Reading substitutions in a minibinder against a bacterial RNA-binding protein

The target is an RNA-binding protein from an Eisenbacteria bacterium, possibly just one domain of it: MRLDLVLNHLCVFKTRSQAGKACDGGRVWVNGEAARASRPVHVGDVIRFRDSLARFEEEIEVLEVPSGPVPKSRAREMFRVLERRRIENPWDE

The starting design is a 65-residue minibinder: SPIVEMMLRMLKRQYRFDVAMIERLRELLEEGGEGEEEIERMIDELEAEVKMLTAMAWFLKRNFQ

Co-folded model of the target and the binder:
Amino acid sequence: MRLDLVLNHLCVFKTRSQAGKACDGGRVWVNGEAARASRPVHVGDVIRFRDSLARFEEEIEVLEVPSGPVPKSRAREMFRVLERRRIENPWDE
Amino acid sequence: SPIVEMMLRMLKRQYRFDVAMIERLRELLEEGGEGEEEIERMIDELEAEVKMLTAMAWFLKRNFQ
């Protein structure tokens, strides 16, 4: 399944369009490489993405690939958060 | 510099307002309904403004603090 669809179905991005913008903007990496919206996603892939407001980056491991839309609670079971880190910004002090 | 501190506070207020607006617009997209293209365009414009405000804040912090 396409990366942009998976990111949307896992509730990482609220819409497929926003997931696609993240990919096109170079804010999504799969297994260490910048990834296009059309990249196939498989179980075990490690996806890293950056918040559009540059507040944090998150890295997740895909445990299940959704075949379609799923409830938020189900989506949370389909990936594991490996790391989340805050990006330095001028607003925190 | 009191002036730079005032400018940073003004930038932060606008930043917080813009972020809150983006969050509300994202909720509207999740709910669905009319105007999704327009809402996405509004989000794009606000995100661009947030980037500009962030760059301005970094400029002030790095050059005048």

Every structure and every effect on binding described here comes from computation, not experiment.

The binder touches the target with two helices. At one end of the interface, its Leu11, Lys12, Tyr15, Leu53, Thr54, Ala57, Trp58 and Lys61 gather around the target's loop from Glu88 to Trp91. In the middle, its Val19, Ile22 and Val50 meet the target's own Leu53. At the other end, largely polar binder residues face the target's Lys14, Thr15, Ser17 and Lys21. Each variant is compared with the parent, the best design so far. Substitutions are always in the binder.

Would Leu11→Gly with Leu29→Arg hurt how this binder sticks to the target?

Prediction: Yes, it hurts. Leu11 rests against the target's Trp91, which glycine hardly reaches, and the binder's Leu53 loses that ring too. Arg29 gives up leucine's contact with the target's Thr15 and only grazes Gln18. Thinner packing around Trp91 is a plausible cause, though the two effects cannot be separated.

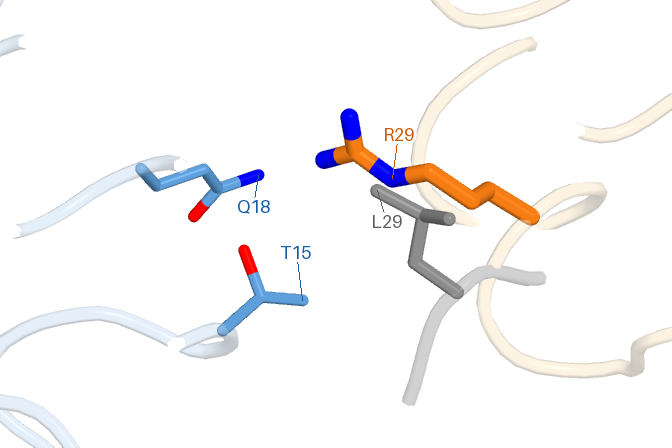
Leu29→Arg near the target's Thr15 and Gln18, with the old side chain gray, the new one orange and target residues blue. Only one of the repeated predictions is pictured each time, with dashes for its possible hydrogen bonds; the text counts only contacts that most of the models share.

Can you tell whether Phe17→Lys, Leu29→Ala, Glu30→Gln and Glu40→Asp together damage the interface?

Prediction: No, binding likely holds. Position 17 has no steady target contact, Ala29 just brushes the target's Thr15, and Asp40 keeps the hydrogen bond to Ser17. Neutral Gln30 still lies against the target's Lys14 but loses the salt bridges to it and Lys72. The binder's Glu27 now pairs with Lys14, which may compensate. The parent stays.

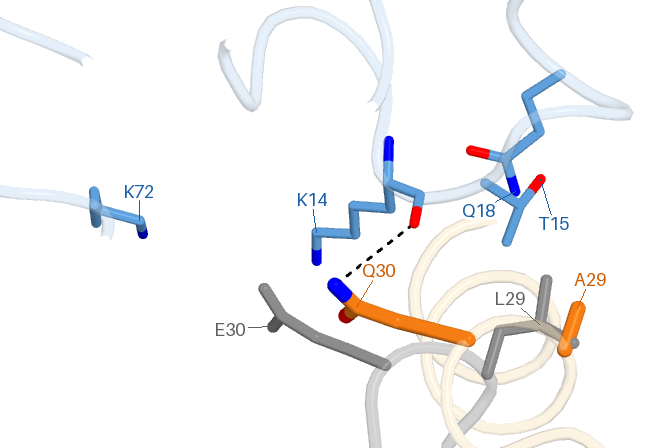
Glu30→Gln and Leu29→Ala with the target's Lys14, Thr15, Gln18 and Lys72.

In which direction does Trp58→His push binding?

Prediction: Sharply downward. Tryptophan's broad double ring spans the target's Glu88, Asn89 and Pro90, whereas the smaller, more polar histidine reaches only Pro90. The binder's Thr54 gains packing against Trp91, but that apparently cannot replace the lost cover.

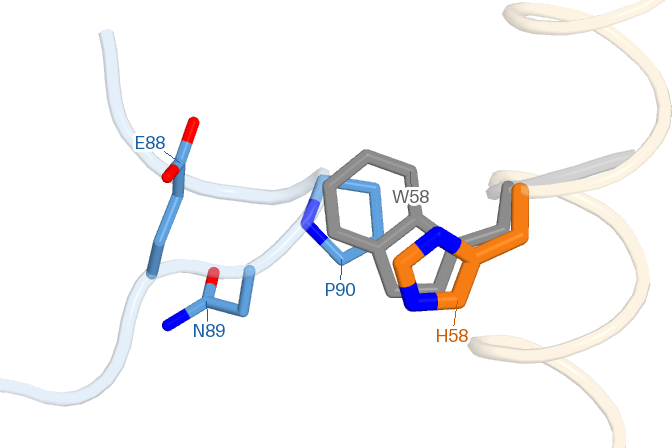
Trp58→His beside the target's Glu88, Asn89 and Pro90.

Is binding diminished in the variant with Lys12→Ile and Arg26→Met?

Prediction: No, it is about the same. Ile12 still leans on the target's Trp91, without lysine's hydrogen bond to its backbone. Met26 drops the hydrogen bond to the target's Ser52, escapes the like charge of Arg55, and lies against Lys14 and Gln18. The binder's Glu47 gains a salt bridge to Lys21. Gains and losses may cancel, and the parent is kept.

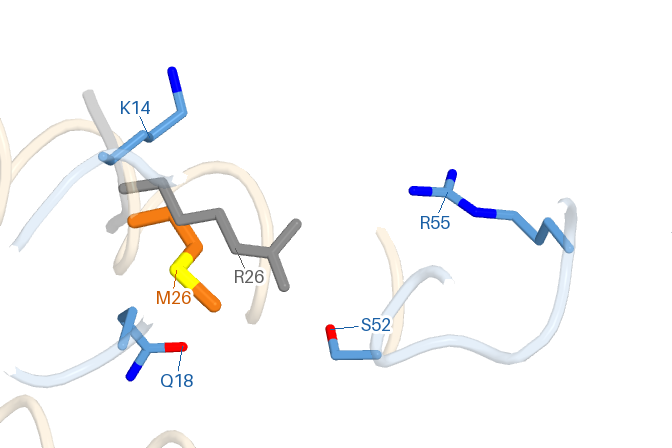
Arg26→Met among the target's Lys14, Gln18, Ser52 and Arg55.

What does Arg16→Lys do to the interaction with the target?

Prediction: Nothing notable. Neither side chain has a steady contact with the target, and the positive charge is conserved. The substitution is not carried forward.

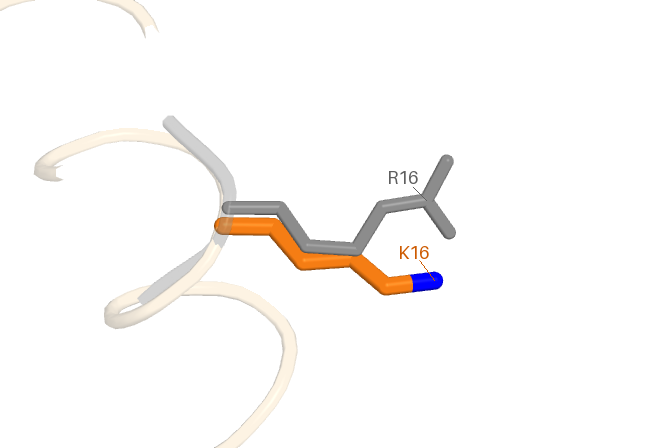
Arg16→Lys, with no target residue close enough to be drawn.

Would Lys12→Gly with Leu29→Arg hurt the binder's hold on the target?

Prediction: Yes, the hold weakens. Gly12 scarcely touches the target's Trp91, and Arg29 again trades Thr15 for a glancing contact with Gln18. The binder's Leu8 gains a backbone hydrogen bond to Trp91, but its Leu53 and Thr54 lose their contacts there, and Glu40 lets go of the target's Ser17. Since isoleucine was tolerated at position 12, side-chain bulk may matter more than charge, although Arg29 could share the blame.

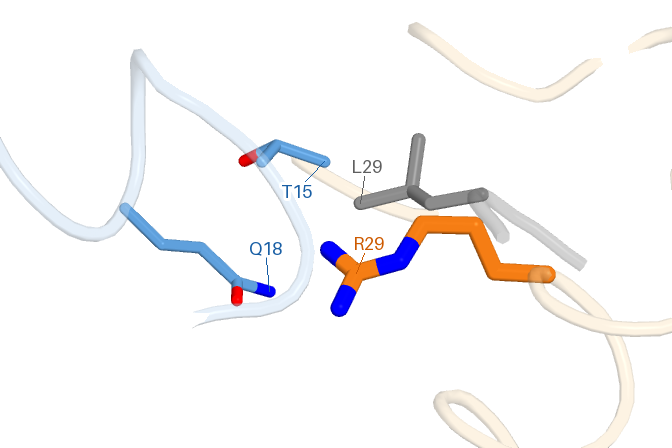
Leu29→Arg beside the target's Thr15 and Gln18.

Can you tell whether Met6→Gln with Leu29→Met damages the interface?

Prediction: No, binding likely stays much as it is, and the parent remains. Position 6 makes no lasting target contact, and Met29 only skims the target's Thr15. As with alanine earlier, close packing from position 29 seems dispensable.

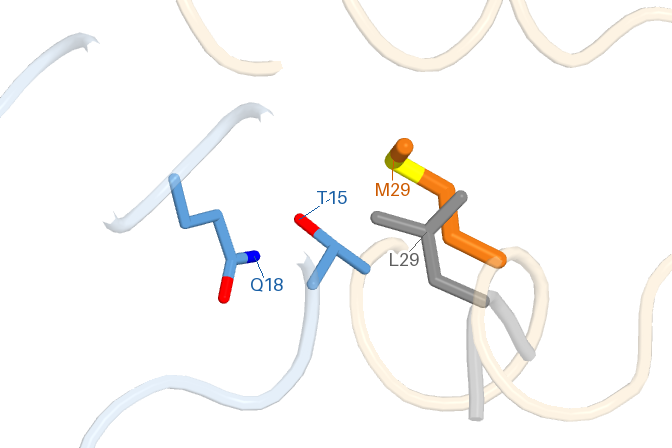
Leu29→Met near the target's Thr15 and Gln18.

Which way does Ala57→Arg push binding?

Prediction: Far downward, with no reliable bound arrangement emerging. Alanine's methyl group sits against the target's Pro90 and Trp91. A long, charged arginine probably cannot fit there, though no trustworthy structure is available to confirm it.

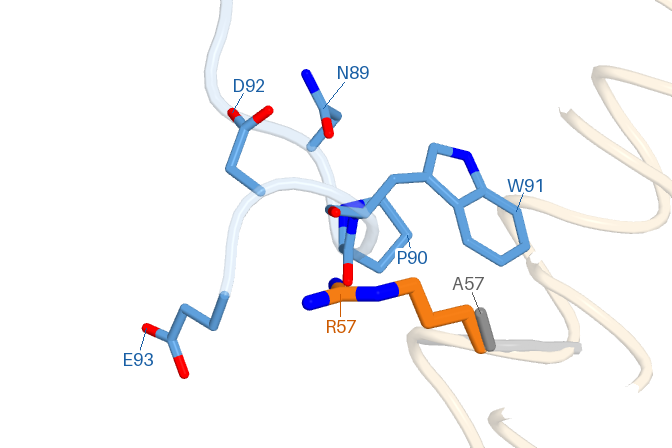
Ala57→Arg laid onto the parent's pose, with the target's Asn89, Pro90, Trp91, Asp92 and Glu93.

Is binding diminished in the variant with Glu5→Asp and Val50→Ala?

Prediction: No, it is enhanced. Position 5 has no steady target contact before or after. Ala50 touches the target's Leu53 as valine did, while the binder's Val19 loses its contact with that leucine. A smaller side chain might let the helices settle more comfortably, but the contacts do not explain the gain. Both substitutions enter the new parent.

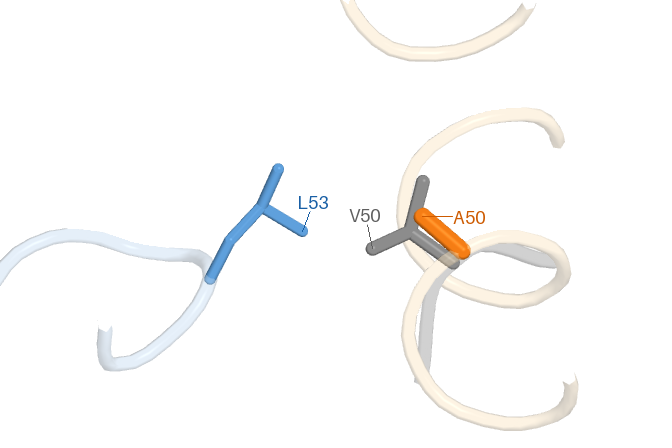
Val50→Ala next to the target's Leu53.

What do Glu27→Asp, Leu29→Ala, Glu30→Gln and Gly35→Asp do to the interaction?

Prediction: They tighten it. Glu27 hardly meets the target's Lys14, but Asp27 forms a salt bridge with it, as does the binder's Glu23. Gln30 keeps its packing on Lys14 without the charge pairing, Ala29 loosens contact with Thr15, and Asp35 has no steady partner. The binder's Lys51 gains the target's Leu53, while Arg26 leaves Lys14 and Glu40 loses its hydrogen bond to Ser17.

Ala29 and Gln30 already appeared in a neutral variant, so better placement of acids around Lys14 is an appealing, unproven explanation. All four substitutions are carried forward.

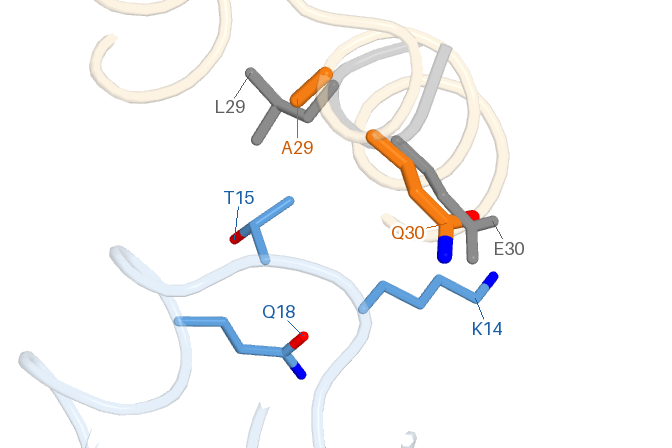
Glu30→Gln and Leu29→Ala with the target's Lys14, Thr15 and Gln18.

Would Tyr15→Ala, Ile22→Arg, Arg26→Phe and Asp27→Phe together hurt how the binder sticks?

Prediction: Yes, severely, and the complex can no longer be modelled with confidence. The substitutions remove the tyrosine ring from the target's Trp91, put a charge near its Leu53, and take away the side chains that bond to Ser52 and Lys14. Any of these could contribute.

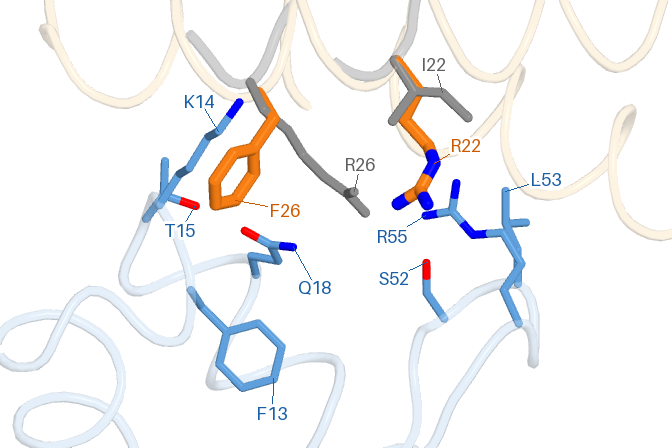
Arg26→Phe and Ile22→Arg laid onto the parent's pose, with the target's Phe13, Lys14, Thr15, Gln18, Ser52, Leu53 and Arg55.

Can you tell whether Tyr15→Leu alone damages the interface?

Prediction: Yes, binding likely suffers. Leucine still touches the target's Trp91, but the binder's Leu11 loses its packing there, Lys12 loses its hydrogen bond, and Lys51 leaves the target's Leu53. New hydrogen bonds, from the binder's Leu8 to Trp91 and Glu40 to Gln18, do not make up the difference. The flat aromatic ring may hold Trp91 where its other partners can reach it.

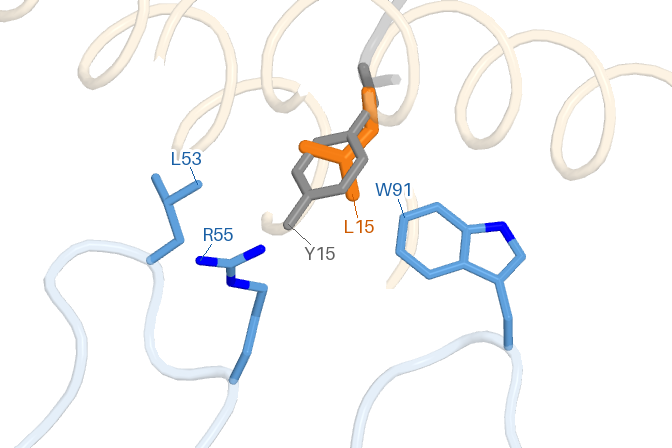
Tyr15→Leu with the target's Leu53, Arg55 and Trp91.

In which direction do Glu23→Lys, Asp27→Glu, Glu40→Leu and Ala50→Leu push binding?

Prediction: Steeply downward, leaving no dependable model of the complex. In the parent, Glu23 and Asp27 pair with the target's Lys14, while Glu40 engages Thr15, Ser17 and Lys21. Lys23 reverses a charge, Leu40 cannot make those polar bonds, and Leu50 adds bulk against the target's Leu53. Even the mild Asp27→Glu cannot be judged separately.

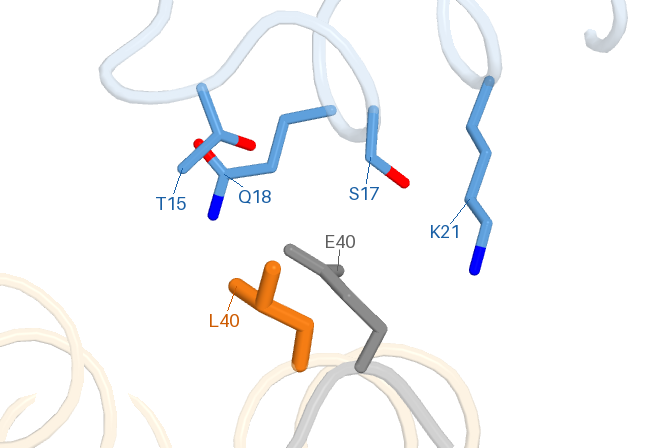
Glu40→Leu with the target's Thr15, Ser17, Gln18 and Lys21.

Is binding diminished in the variant with Tyr15→Leu and Arg26→His?

Prediction: Yes, it is diminished. With Leu15, the binder's Leu11 and Lys12 again lose their packing and hydrogen bond, respectively, to the target's Trp91. His26 lies against the target's Lys14 and Gln18 without bonding to Ser52, and the salt bridge to Lys21 passes from Glu40 to Glu47. Leu15 was unfavorable alone, so this says little against histidine.

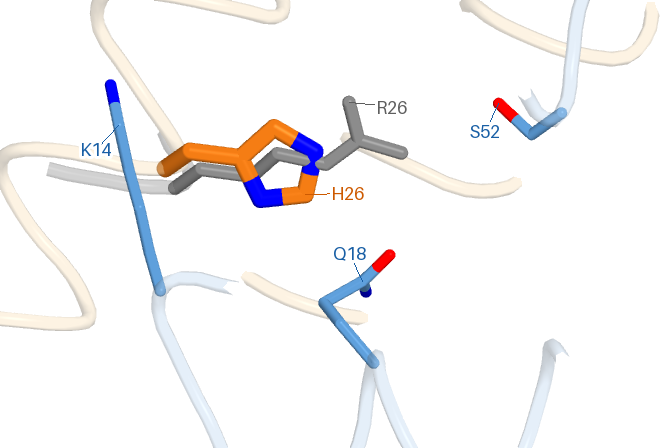
Arg26→His near the target's Lys14, Gln18 and Ser52.

What does Arg26→Leu do to the interaction with the target?

Prediction: It tightens it. Leucine keeps the packing on the target's Gln18, gives up the hydrogen bond to Ser52, and removes a positive charge from beside Arg55. The binder's Glu40 gains a hydrogen bond to Gln18 as Glu47 takes over its salt bridge to Lys21. Relief of repulsion probably outweighs the lost bond. Methionine, phenylalanine and histidine also removed arginine's charge, but came with other substitutions that could have masked a benefit. This variant becomes the parent.

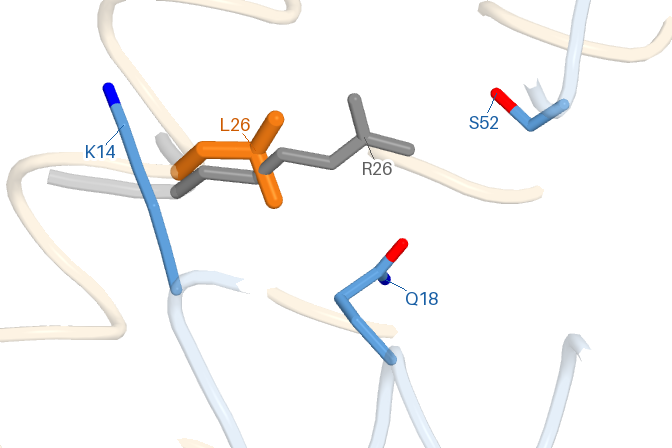
Arg26→Leu near the target's Lys14, Gln18 and Ser52.

Would Leu8→Met with Leu53→Arg hurt how this binder sticks?

Prediction: No, there is likely no real effect. Met8 only brushes the target's Pro90 and Trp91. The binder's Arg53 makes less contact with Trp91 than leucine did, and Thr54 loses its hydrogen bond to it. The contacts do not show why these losses are tolerated. The parent stays.

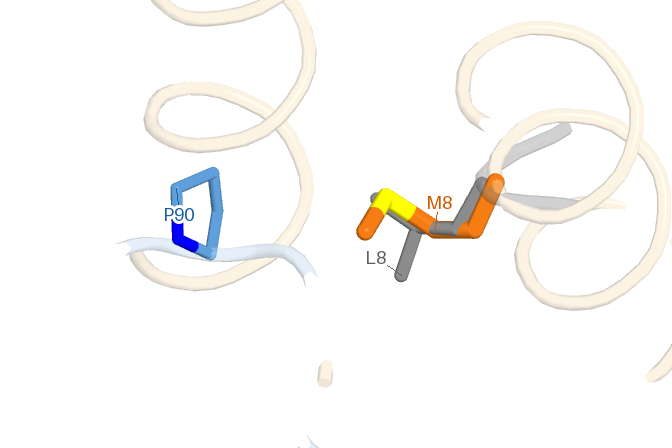
Leu8→Met near the target's Pro90.

The best design overall carries Glu5→Asp, Arg26→Leu, Glu27→Asp, Leu29→Ala, Glu30→Gln, Gly35→Asp and Val50→Ala. It is predicted to bind far better than the starting design, with a confidently modelled interface.

Its sequence is: SPIVDMMLRMLKRQYRFDVAMIERLLDLAQEGGEDEEEIERMIDELEAEAKMLTAMAWFLKRNFQ

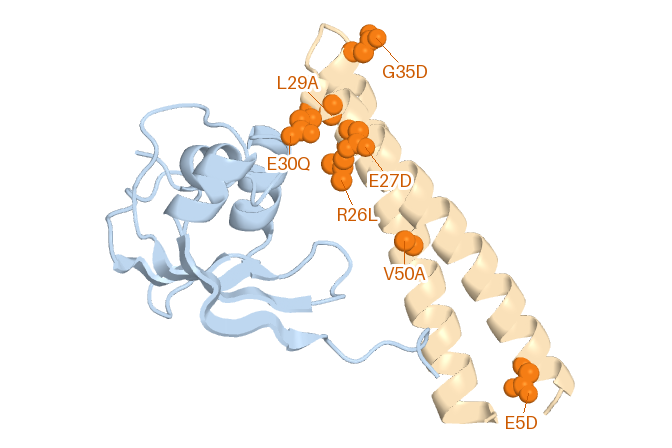
The whole final complex, with the target pale blue, the binder pale orange and side chains that differ from the start as orange spheres.

So what does this target want from a binder? The predictions favor a close wrap around its Pro90 and Trp91: a broad tryptophan at binder position 58, aromatic tyrosine at 15 and small alanine at 57. Leu11, Lys12, Thr54 and Lys61 complete that patch. Against the target's Leu53, they favor a design with alanine at 50, though that substitution was never isolated.

On the polar side, the predictions favor uncharged leucine at binder position 26, with acids at 27, 40, 44 and 47 facing the target's Lys14, Lys21 and nearby polar groups. Positions 29 and 30 tolerate alanine and glutamine. They disfavor shrinking the aromatic rings, crowding position 57 and keeping arginine near the target's Arg55. On the weaker evidence of combined substitutions, they also disfavor glycine at 11 or 12, arginine at 29, and stripping acids from the face that meets the target's lysines.